The target is a bacterial CSD domain-containing protein.

Target sequence: MSDVKIDGTVKWFNPRKGYGFIATPDGRDIFVHYSSISGDGYKTLAEGDSVIFDIVEGDKGLRAENVIPKSASTTEEPVTEEQATEEVES

Starting antibody Fv, numbered sequentially along each chain: VH: QVQLQQSGAELMKPGASVKISCKATGYSSKYSLMEWVKQRPGHGLEWIGEIDIKDGDTNYNEKFKGKATFTADTSSNTAYMQLSSLTSEDSAVYYCAREVAVSSGLTFYWGQGTSVTVSS VL: DIKMTQSPSSMYASLGERVTITCKASQDIYKFLSWFQQKPGKSPKTLIYRTSNLQDGVPSRFSGSGSGQDYSLTISSLEYEDMGIYYCLQYLAVPLTFGSGTKLEIK

Structure prediction before any mutation:
């Protein structure tokens, strides 16, 4: 069972540890690692940012993949880019 | 809610070492970064570094490498900072600050400060 | 290292006046900026985290704003208890760096 593209709001992200959590409308907090953030350049998220992402089952539970900040583009489609397999950092 | 209790004031001689403790209570253990900050009399705030109490991971301000050493005791939720080879330049108030994840992001809670005085 | 340039270094203002203190970062800090208040002999107290979020227990006359390199703290109507020294902190990148502080006094 996998969720298709999900809207969420960044709950918090620590750029020094490289991870955070995204809140979904249904009340879940989904783990996000910086390597799962789409795009070039510095990979970080801002609390309160609206994002679109996939939910994937990982070794330590659900995590976000292919995370796209909505502020990056208002006209772009959800991610169709090829994304390398994510890893869960500890 | 989150309360930080630092160890008491220290009067030290040049060349000695001192170890300051900072115990956090009323805090969830999921997010566990502790910041260390120096404030000399009449000066601003200067970041020394941080330690993740849970896994011992550290980041040091380059200026303080060799001067400050961080350790932690996960079971007591206590962070420690040792200052070595003390000089008069090390006389300051030292704060710990806990970076805490709350519903709206990351915030900071501060300890009461530990005064270290290095006398000649 | 990310340099934080805080302005002004000191100021006098009247009760009820709107006060604005600014911090400029040497590069984009992606809103990872907090504001602190320190009164004489006391530890710093968090006012604002992540640019605009008011810490619990802090009066609503305090607000923060900004993005990119430019950030500000505003006190909408100055009260006597607001005297003290104000600091910004960027916490995007190591080393974490504070602004040099703004001493706020009531004339």
């Amino acid at each position: 069972m996998s969720d298709v593209k999900i809207d969420g709001t960044v709950k918090w992200f620590n750029p020094r540890k490289g991870y955070g959590f995204i809140a979904t409308p249904d009340g879940r907090d989904i783990f996000v690692h910086y390597s799962s953030i789409s795009g070039d350049g510095y990979k970080t998220l801002a609390e309160g940012d609206s994002v679109i992402f996939d939910i994937v089952e990982g070794d330590k539970g659900l995590r976000a993949e292919n995370v796209i900040p909505k502020s990056a583009s208002t006209t772009e489609e959800p991610v169709t880019e090829e994304q390398a397999t994510e890893e869960v950092e500890s | 809610q989150v309360q930080l209790q630092q160890s008491g004031a220290e009067l030290m001689k040049p060349g000695a070492s001192v170890k300051i403790s900072c115990k956090a209570t009323g805090y969830s253990s999921k997010y566990s970064l502790m910041e260390w900050v120096k404030q000399r009399p009449g000066h601003g705030l200067e970041w020394i570094g941080e330690i993740d109490i849970k896994d011992g991971d550290t980041n040091y301000n380059e200026k303080f490498k060799g001067k400050a050493t961080f350790t932690a005791d996960t079971s007591s939720n206590t962070a420690y900072m040792q200052l070595s080879s003390l000089t008069s330049e090390d006389s300051a108030v030292y704060y710990c600050a806990r970076e805490v994840a709350v519903s709206s992001g990351l915030t900071f809670y501060w300890g009461q400060g530990t005064s270290v005085t290095v006398s000649s | 290292d990310i340099k934080m340039t805080q302005s002004p270094s000191s100021m006098y203002a009247s009760l009820g006046e709107r006060v604005t203190i600014t911090c400029k970062a040497s590069q984009d800090i992606y809103k990872f900026l907090s504001w602190f208040q320190q009164k004489p002999g006391k530890s710093p107290k968090t006012l604002i985290y992540r640019t605009s979020n008011l810490q619990d227990g802090v009066p609503s006359r305090f607000s923060g704003s900004g993005s990119g390199q430019d950030y500000s703290l505003t006190i909408s109507s100055l009260e006597y208890e607001d005297m003290g020294i104000y600091y910004c902190l960027q916490y995007l990148a190591v080393p974490l760096t504070f602004g040099s502080g703004t001493k706020l006094e009531i004339k």

All structures and binding outcomes here are computed predictions, not measurements.

Is the interaction likely to be reinforced by heavy-chain L33V and E50D? Leu33 grazes target Asn14, Arg16 and Lys17, while Glu50 forms a salt bridge with Arg16.

No, it is predicted to be undermined, so the starting design remains the parent. The mutant cannot be placed reliably on the target. Aspartate keeps the charge but may be too short to reach Arg16, though valine could also contribute.

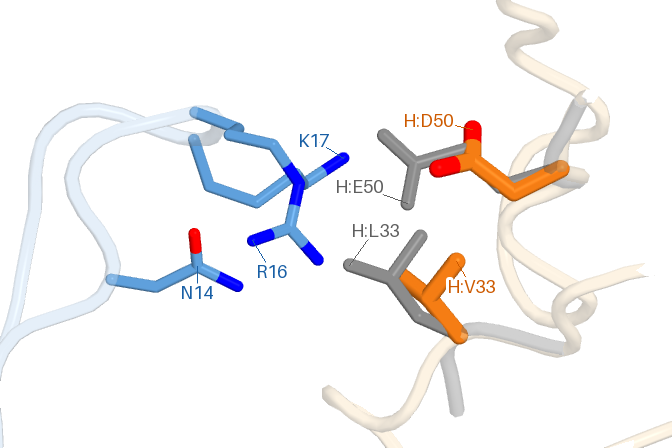
Heavy-chain L33V and E50D on the parent's pose near target Asn14, Arg16 and Lys17, with old side chains gray, new ones orange and target residues blue. Here and below, any dashes link polar atoms that lie close in one sampled model; some don't hold up in repeat predictions, and the text doesn't count them.

Do heavy-chain E50T and E99K make a better binder, a worse one or an equivalent? Both glutamates form salt bridges with target Arg16.

A far worse binder is predicted, and the parent stays. No trustworthy complex emerges, but removing two acids and putting a positive lysine near Arg16 plausibly turns attraction into repulsion.

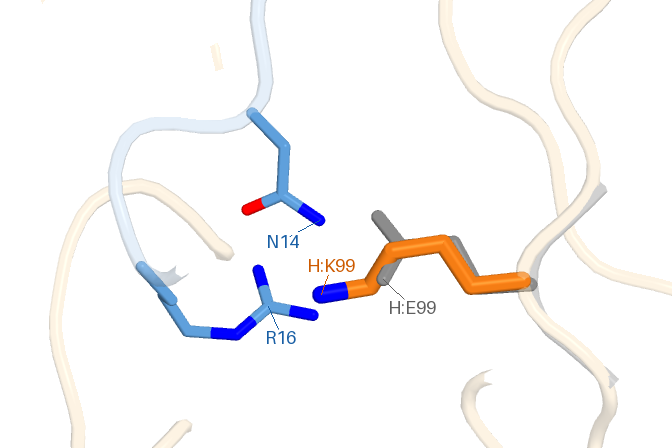
Heavy-chain E99K on the parent's pose, beside target Asn14 and Arg16.

How do heavy-chain G105L and light-chain R50I affect recognition? Gly105 lightly touches target Lys11, Trp12 and Glu47. Arg50 rests against target Ala46 and forms a salt bridge with Glu47.

Predicted recognition suffers, and both mutations are dropped. The new contacts are uncertain. Isoleucine cannot pair with Glu47, and leucine may crowd a spot that suits glycine, so either could be responsible.

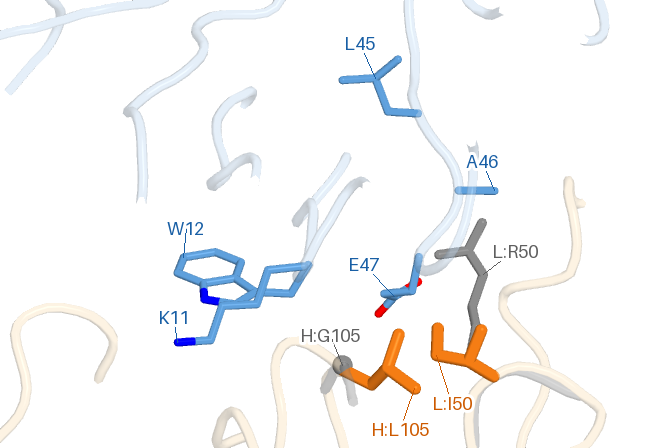
Light-chain R50I and heavy-chain G105L on the parent's pose, near target Lys11, Trp12, Ala46 and Glu47.

Which tag fits heavy-chain L106R with light-chain L92F: better, worse or tie? Leu106 lies against target Trp12 and Asn14, and Leu92 against target Pro15 and Tyr42.

The prediction is a tie, so the parent is kept. Phe92 preserves the leucine's contacts, while Arg106 only brushes target Trp12, Phe13, Asn14 and Glu47. The binder shifts, and heavy-chain Tyr31 trades its packing and hydrogen bond with Asn14 for contact with target Phe21. Gains and losses may cancel.

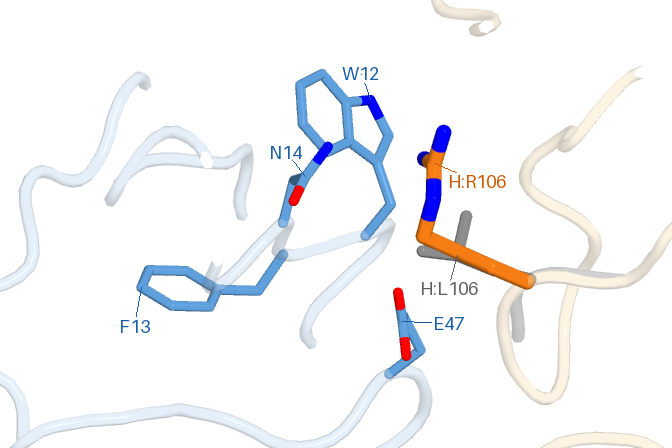
Heavy-chain L106R near target Trp12, Phe13, Asn14 and Glu47, with the parent laid onto the new pose.

Would you regret ordering heavy-chain D55E with G105T? Asp55 forms a salt bridge with target Lys17, and Gly105 skims target Lys11, Trp12 and Glu47.

Probably, since predicted binding gets worse, and neither is kept. No dependable binding pose is available to explain why. A second setback involving Gly105 suggests that this loop needs glycine's small size or flexibility, although the longer acid could also be at fault.

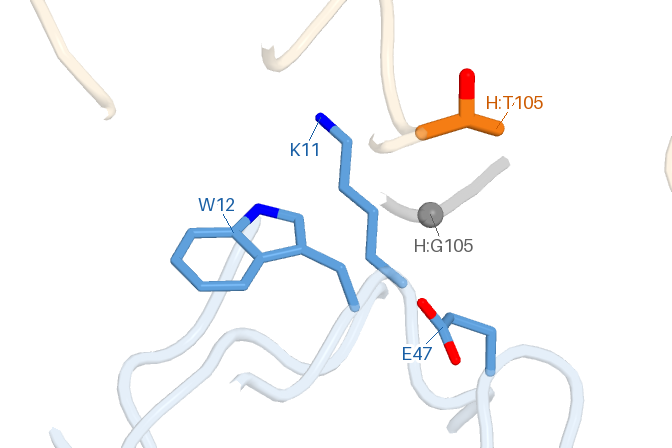
Heavy-chain G105T on the parent's pose, near target Lys11, Trp12 and Glu47.

Are heavy-chain E99W and light-chain Y30A likely to reinforce the interaction? Glu99 pairs with target Arg16, and Tyr30 leans on target Tyr42 and Thr44.

No, the modelled interaction is badly undermined, and the parent stands. The mutant's placement is unresolved. Tryptophan puts uncharged bulk where an acid met Arg16, a likely cost that cannot be separated from losing the tyrosine ring.

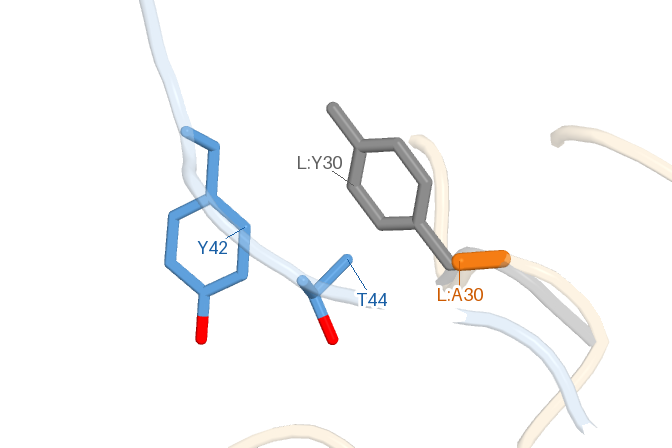
Light-chain Y30A on the parent's pose, beside target Tyr42 and Thr44.

How would you evaluate heavy-chain Y31M with light-chain Y91D: better, worse or equivalent? Tyr31 contacts target Trp12 and Asn14, hydrogen-bonding to the latter. Tyr91 has a backbone hydrogen bond to target Arg16.

This is predicted to be a far better binder, and it becomes the parent. The binder repositions, with Met31 against target Tyr19 and Asp91 making backbone hydrogen bonds to both Asn14 and Arg16. In the heavy chain, Lys30 reaches target Lys60, Ala101 meets Tyr19, and Glu99 takes over target Lys17 from Asp52 and Asp55. Light-chain Tyr30 leaves target Tyr42. Flexible methionine and a small acid near Arg16 may allow a closer fit, but neither can be credited alone.

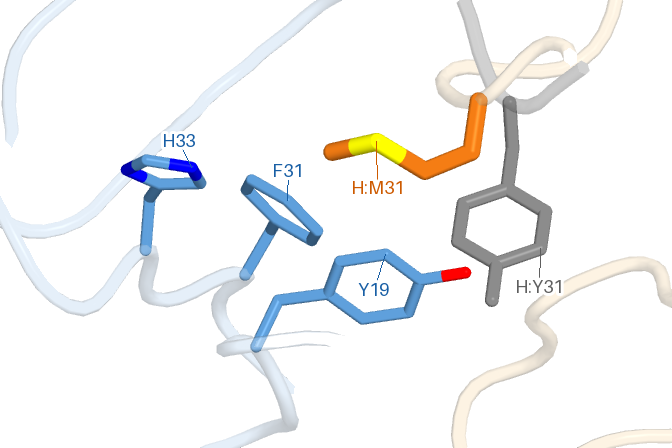
Heavy-chain Y31M near target Tyr19, Phe31 and His33, with the parent laid onto the new pose.

What happens to recognition with light-chain K31Y and L92Y? In this parent, Lys31 forms a salt bridge with target Glu47, and Leu92 sits against target Pro15.

Recognition is expected to suffer greatly, so both are discarded. Each tyrosine touches the same partner as its predecessor, but Tyr31 offers Glu47 no positive charge. That is the likelier cost, since a ring at position 92 appears tolerated in the earlier L92F mutant.

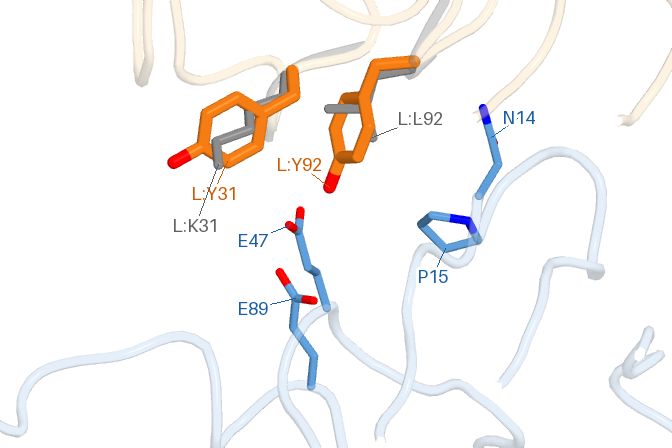
Light-chain K31Y and L92Y with target Asn14, Pro15 and Glu47.

Is heavy-chain A101N with S103G better, worse or a tie? Ala101 nestles against target Trp12 and Tyr19. Ser103 makes a backbone hydrogen bond to Trp12, touches target Phe21 and Asp29, and hydrogen-bonds to Asp29.

It is computed to be far worse, leaving the parent in place. Its geometry is uncertain, but asparagine may be too large and polar beside the aromatic rings, while glycine removes a hydroxyl and may loosen the CDR-H3 loop.

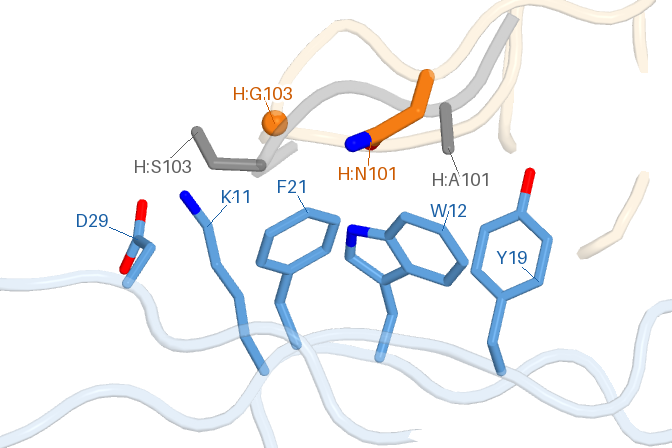
Heavy-chain A101N and S103G with target Trp12, Tyr19, Phe21 and Asp29.

Is heavy-chain V102T with light-chain A93S an order you would regret? Val102 makes a backbone hydrogen bond to target Trp12, and Ala93 just reaches target Arg16.

No, predicted binding improves, and both mutations join the parent. Thr102 and Ser93 keep those same contacts, while heavy-chain Ser103 gains a backbone hydrogen bond to target Lys11. The mutated residues' own contacts do not explain the gain, which may come from a subtle settling of CDR-H3.

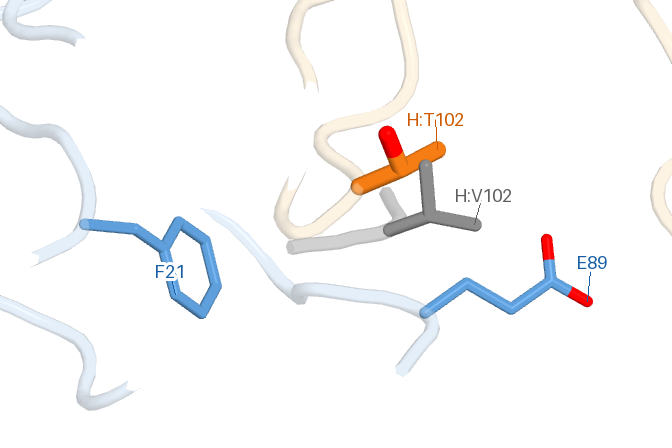
Heavy-chain V102T with target Phe21 and Glu89.

Should we expect heavy-chain E99L and light-chain L92H to reinforce the interaction? Glu99 now forms salt bridges with both target Arg16 and Lys17, while Leu92 touches target Pro15.

No, it is predicted to be severely undermined, and the parent is retained. His92 still meets Pro15, but Leu99 merely rests against Lys17. Heavy-chain Glu35 and Glu50 pick up salt bridges to Lys17, and heavy-chain Leu106 loses contact with it. All three mutants lacking Glu99 fare far worse, suggesting that this acid matters, though each carries a second mutation.

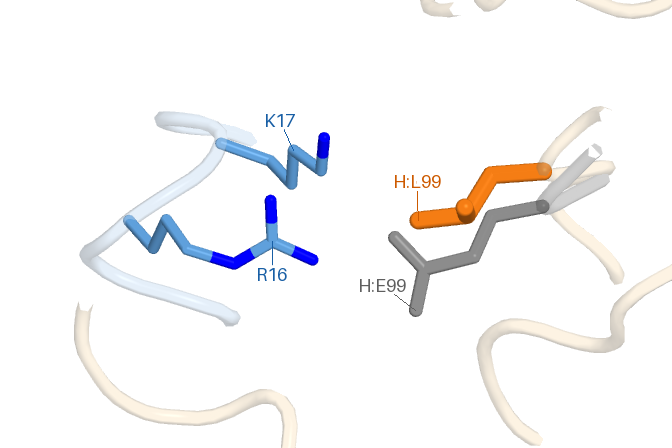
Heavy-chain E99L with target Arg16 and Lys17.

Do heavy-chain V100R and light-chain F32P give a better, worse or equivalent binder? Val100 has no consistent target contact, whereas Phe32 lies against target Trp12, Phe13 and Asn14.

The modelled binder is far worse and is set aside. Neither new residue holds a contact, and the pose moves. Light-chain Asp91 loses its backbone hydrogen bonds to target Asn14 and Arg16, as does heavy-chain Ser103 to target Lys11. Proline removes aromatic packing and may distort its loop, though Arg100 could disturb CDR-H3 too.

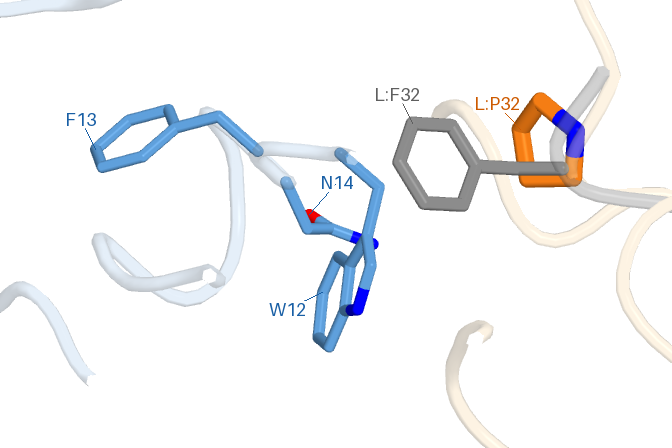
Light-chain F32P with target Trp12, Phe13 and Asn14.

Can you work out how heavy-chain L33D and K54N affect recognition? Leu33 now presses against target Lys17, while Lys54 has no lasting contact with the target.

Predicted recognition improves, making this mutant the parent. Asp33 forms a salt bridge with Lys17, Asn54 remains unengaged, and heavy-chain Ala101 loses contact with target Trp12. An acid plausibly suits Lys17 better than leucine does, and removing Lys54's positive charge may also help near this basic patch.

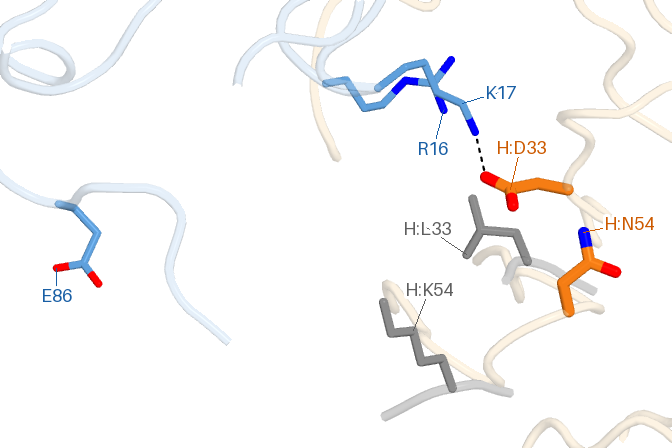
Heavy-chain L33D and K54N with target Arg16, Lys17 and Glu86.

How would you tag heavy-chain S104D with G105D: better, worse or tie? Ser104 grazes target Lys11 and Trp12, and Gly105 grazes only Trp12.

The prediction is far worse, so neither carries forward. Asp104 gains a salt bridge with Lys11, and Asp105 still only skims Trp12. Elsewhere, heavy-chain Glu50 pairs with target Lys17, but light-chain Lys31 loses target Glu47 and light-chain Phe32 swaps Trp12 for target Pro15. The adjacent acids may unsettle light-chain contacts worth more than the new bridges.

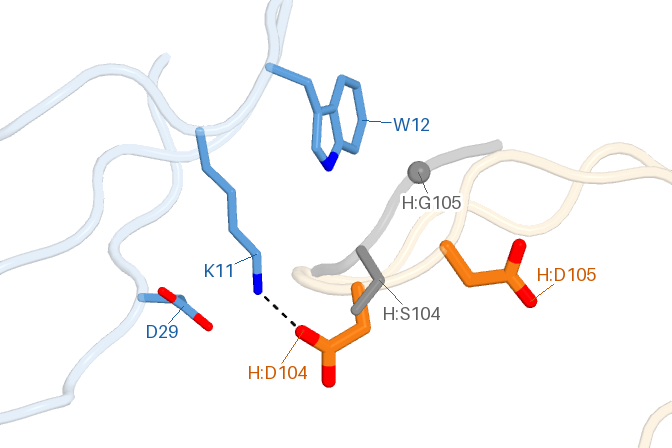
Heavy-chain S104D and G105D with target Lys11, Trp12 and Asp29.

Would ordering heavy-chain L106Y with light-chain K31N be cause for regret? Leu106 contacts target Trp12, Asn14 and Lys17, and Lys31 pairs with target Glu47.

Probably, as expected binding gets much worse, and the parent stays. Tyr106 keeps the packing and adds hydrogen bonds to target Asn14 and Arg16. However, Asn31 has no steady partner, and light-chain Asp91 loses a salt bridge with Arg16. As with K31Y, losing the charge pair with Glu47 is a plausible cost, though tyrosine may also interfere at Arg16.

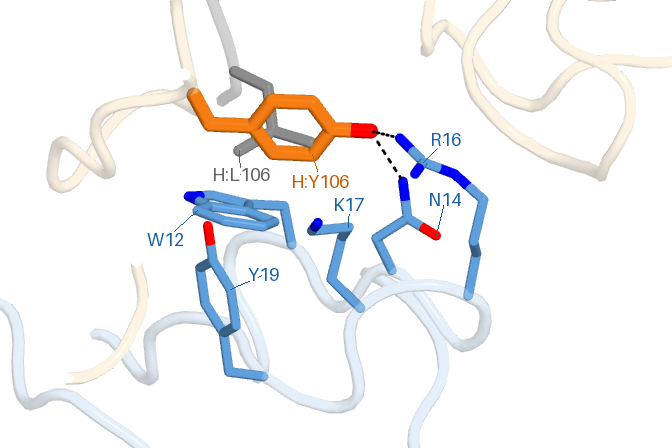
Heavy-chain L106Y with target Trp12, Asn14, Arg16 and Lys17.

Is the interaction likely to be reinforced by heavy-chain K30W and S104Y? Lys30 touches target Lys60 and hydrogen-bonds to its backbone, while Ser104 brushes target Lys11 and Trp12.

No, it is predicted to be left about as it is, and the parent is kept. Trp30 spreads over target Phe21, Phe31 and Lys60, Tyr104 lies against Lys11, and heavy-chain Ala101 regains Trp12. The added packing may only offset the lost hydrogen bond.

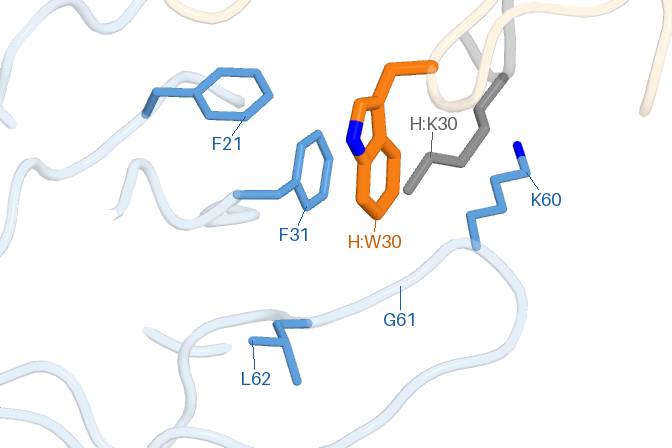
Heavy-chain K30W with target Phe21, Phe31 and Lys60.

The best design overall carries heavy-chain Y31M, L33D, K54N and V102T with light-chain Y91D and A93S. It is predicted to bind far better than the starting antibody.

Its sequence: VH: QVQLQQSGAELMKPGASVKISCKATGYSSKMSDMEWVKQRPGHGLEWIGEIDINDGDTNYNEKFKGKATFTADTSSNTAYMQLSSLTSEDSAVYYCAREVATSSGLTFYWGQGTSVTVSS VL: DIKMTQSPSSMYASLGERVTITCKASQDIYKFLSWFQQKPGKSPKTLIYRTSNLQDGVPSRFSGSGSGQDYSLTISSLEYEDMGIYYCLQDLSVPLTFGSGTKLEIK

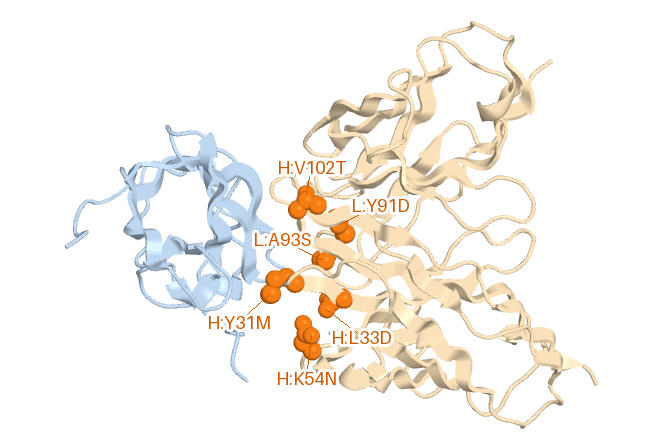
The final complex, with the target pale blue, the binder pale orange and side chains that differ from the start as orange spheres.

The predictions favor acids around target Arg16 and Lys17: heavy-chain Glu99 serves both, heavy-chain Asp33 meets Lys17, and heavy-chain Glu50 and light-chain Asp91 meet Arg16. At target Glu47 they favor positive partners, supplied by light-chain Lys31 and Arg50.

Across the target's aromatic surface, they favor hydrophobic packing, with light-chain Phe32 and heavy-chain Leu106 on Trp12, and heavy-chain Met31 and the small Ala101 on Tyr19. Compact polar residues suit heavy-chain positions 102 and 103, where backbone hydrogen bonds hold the target strand at Lys11 and Trp12, and Ser103 also bonds to target Asp29.

Because the mutations come in pairs, individual effects remain inferences. With that caution, the predictions argue against removing heavy-chain Glu99 or the bases facing target Glu47, putting proline at light-chain position 32, or enlarging heavy-chain Gly105. They favor new contacts that leave the central charge pairs and aromatic packing intact.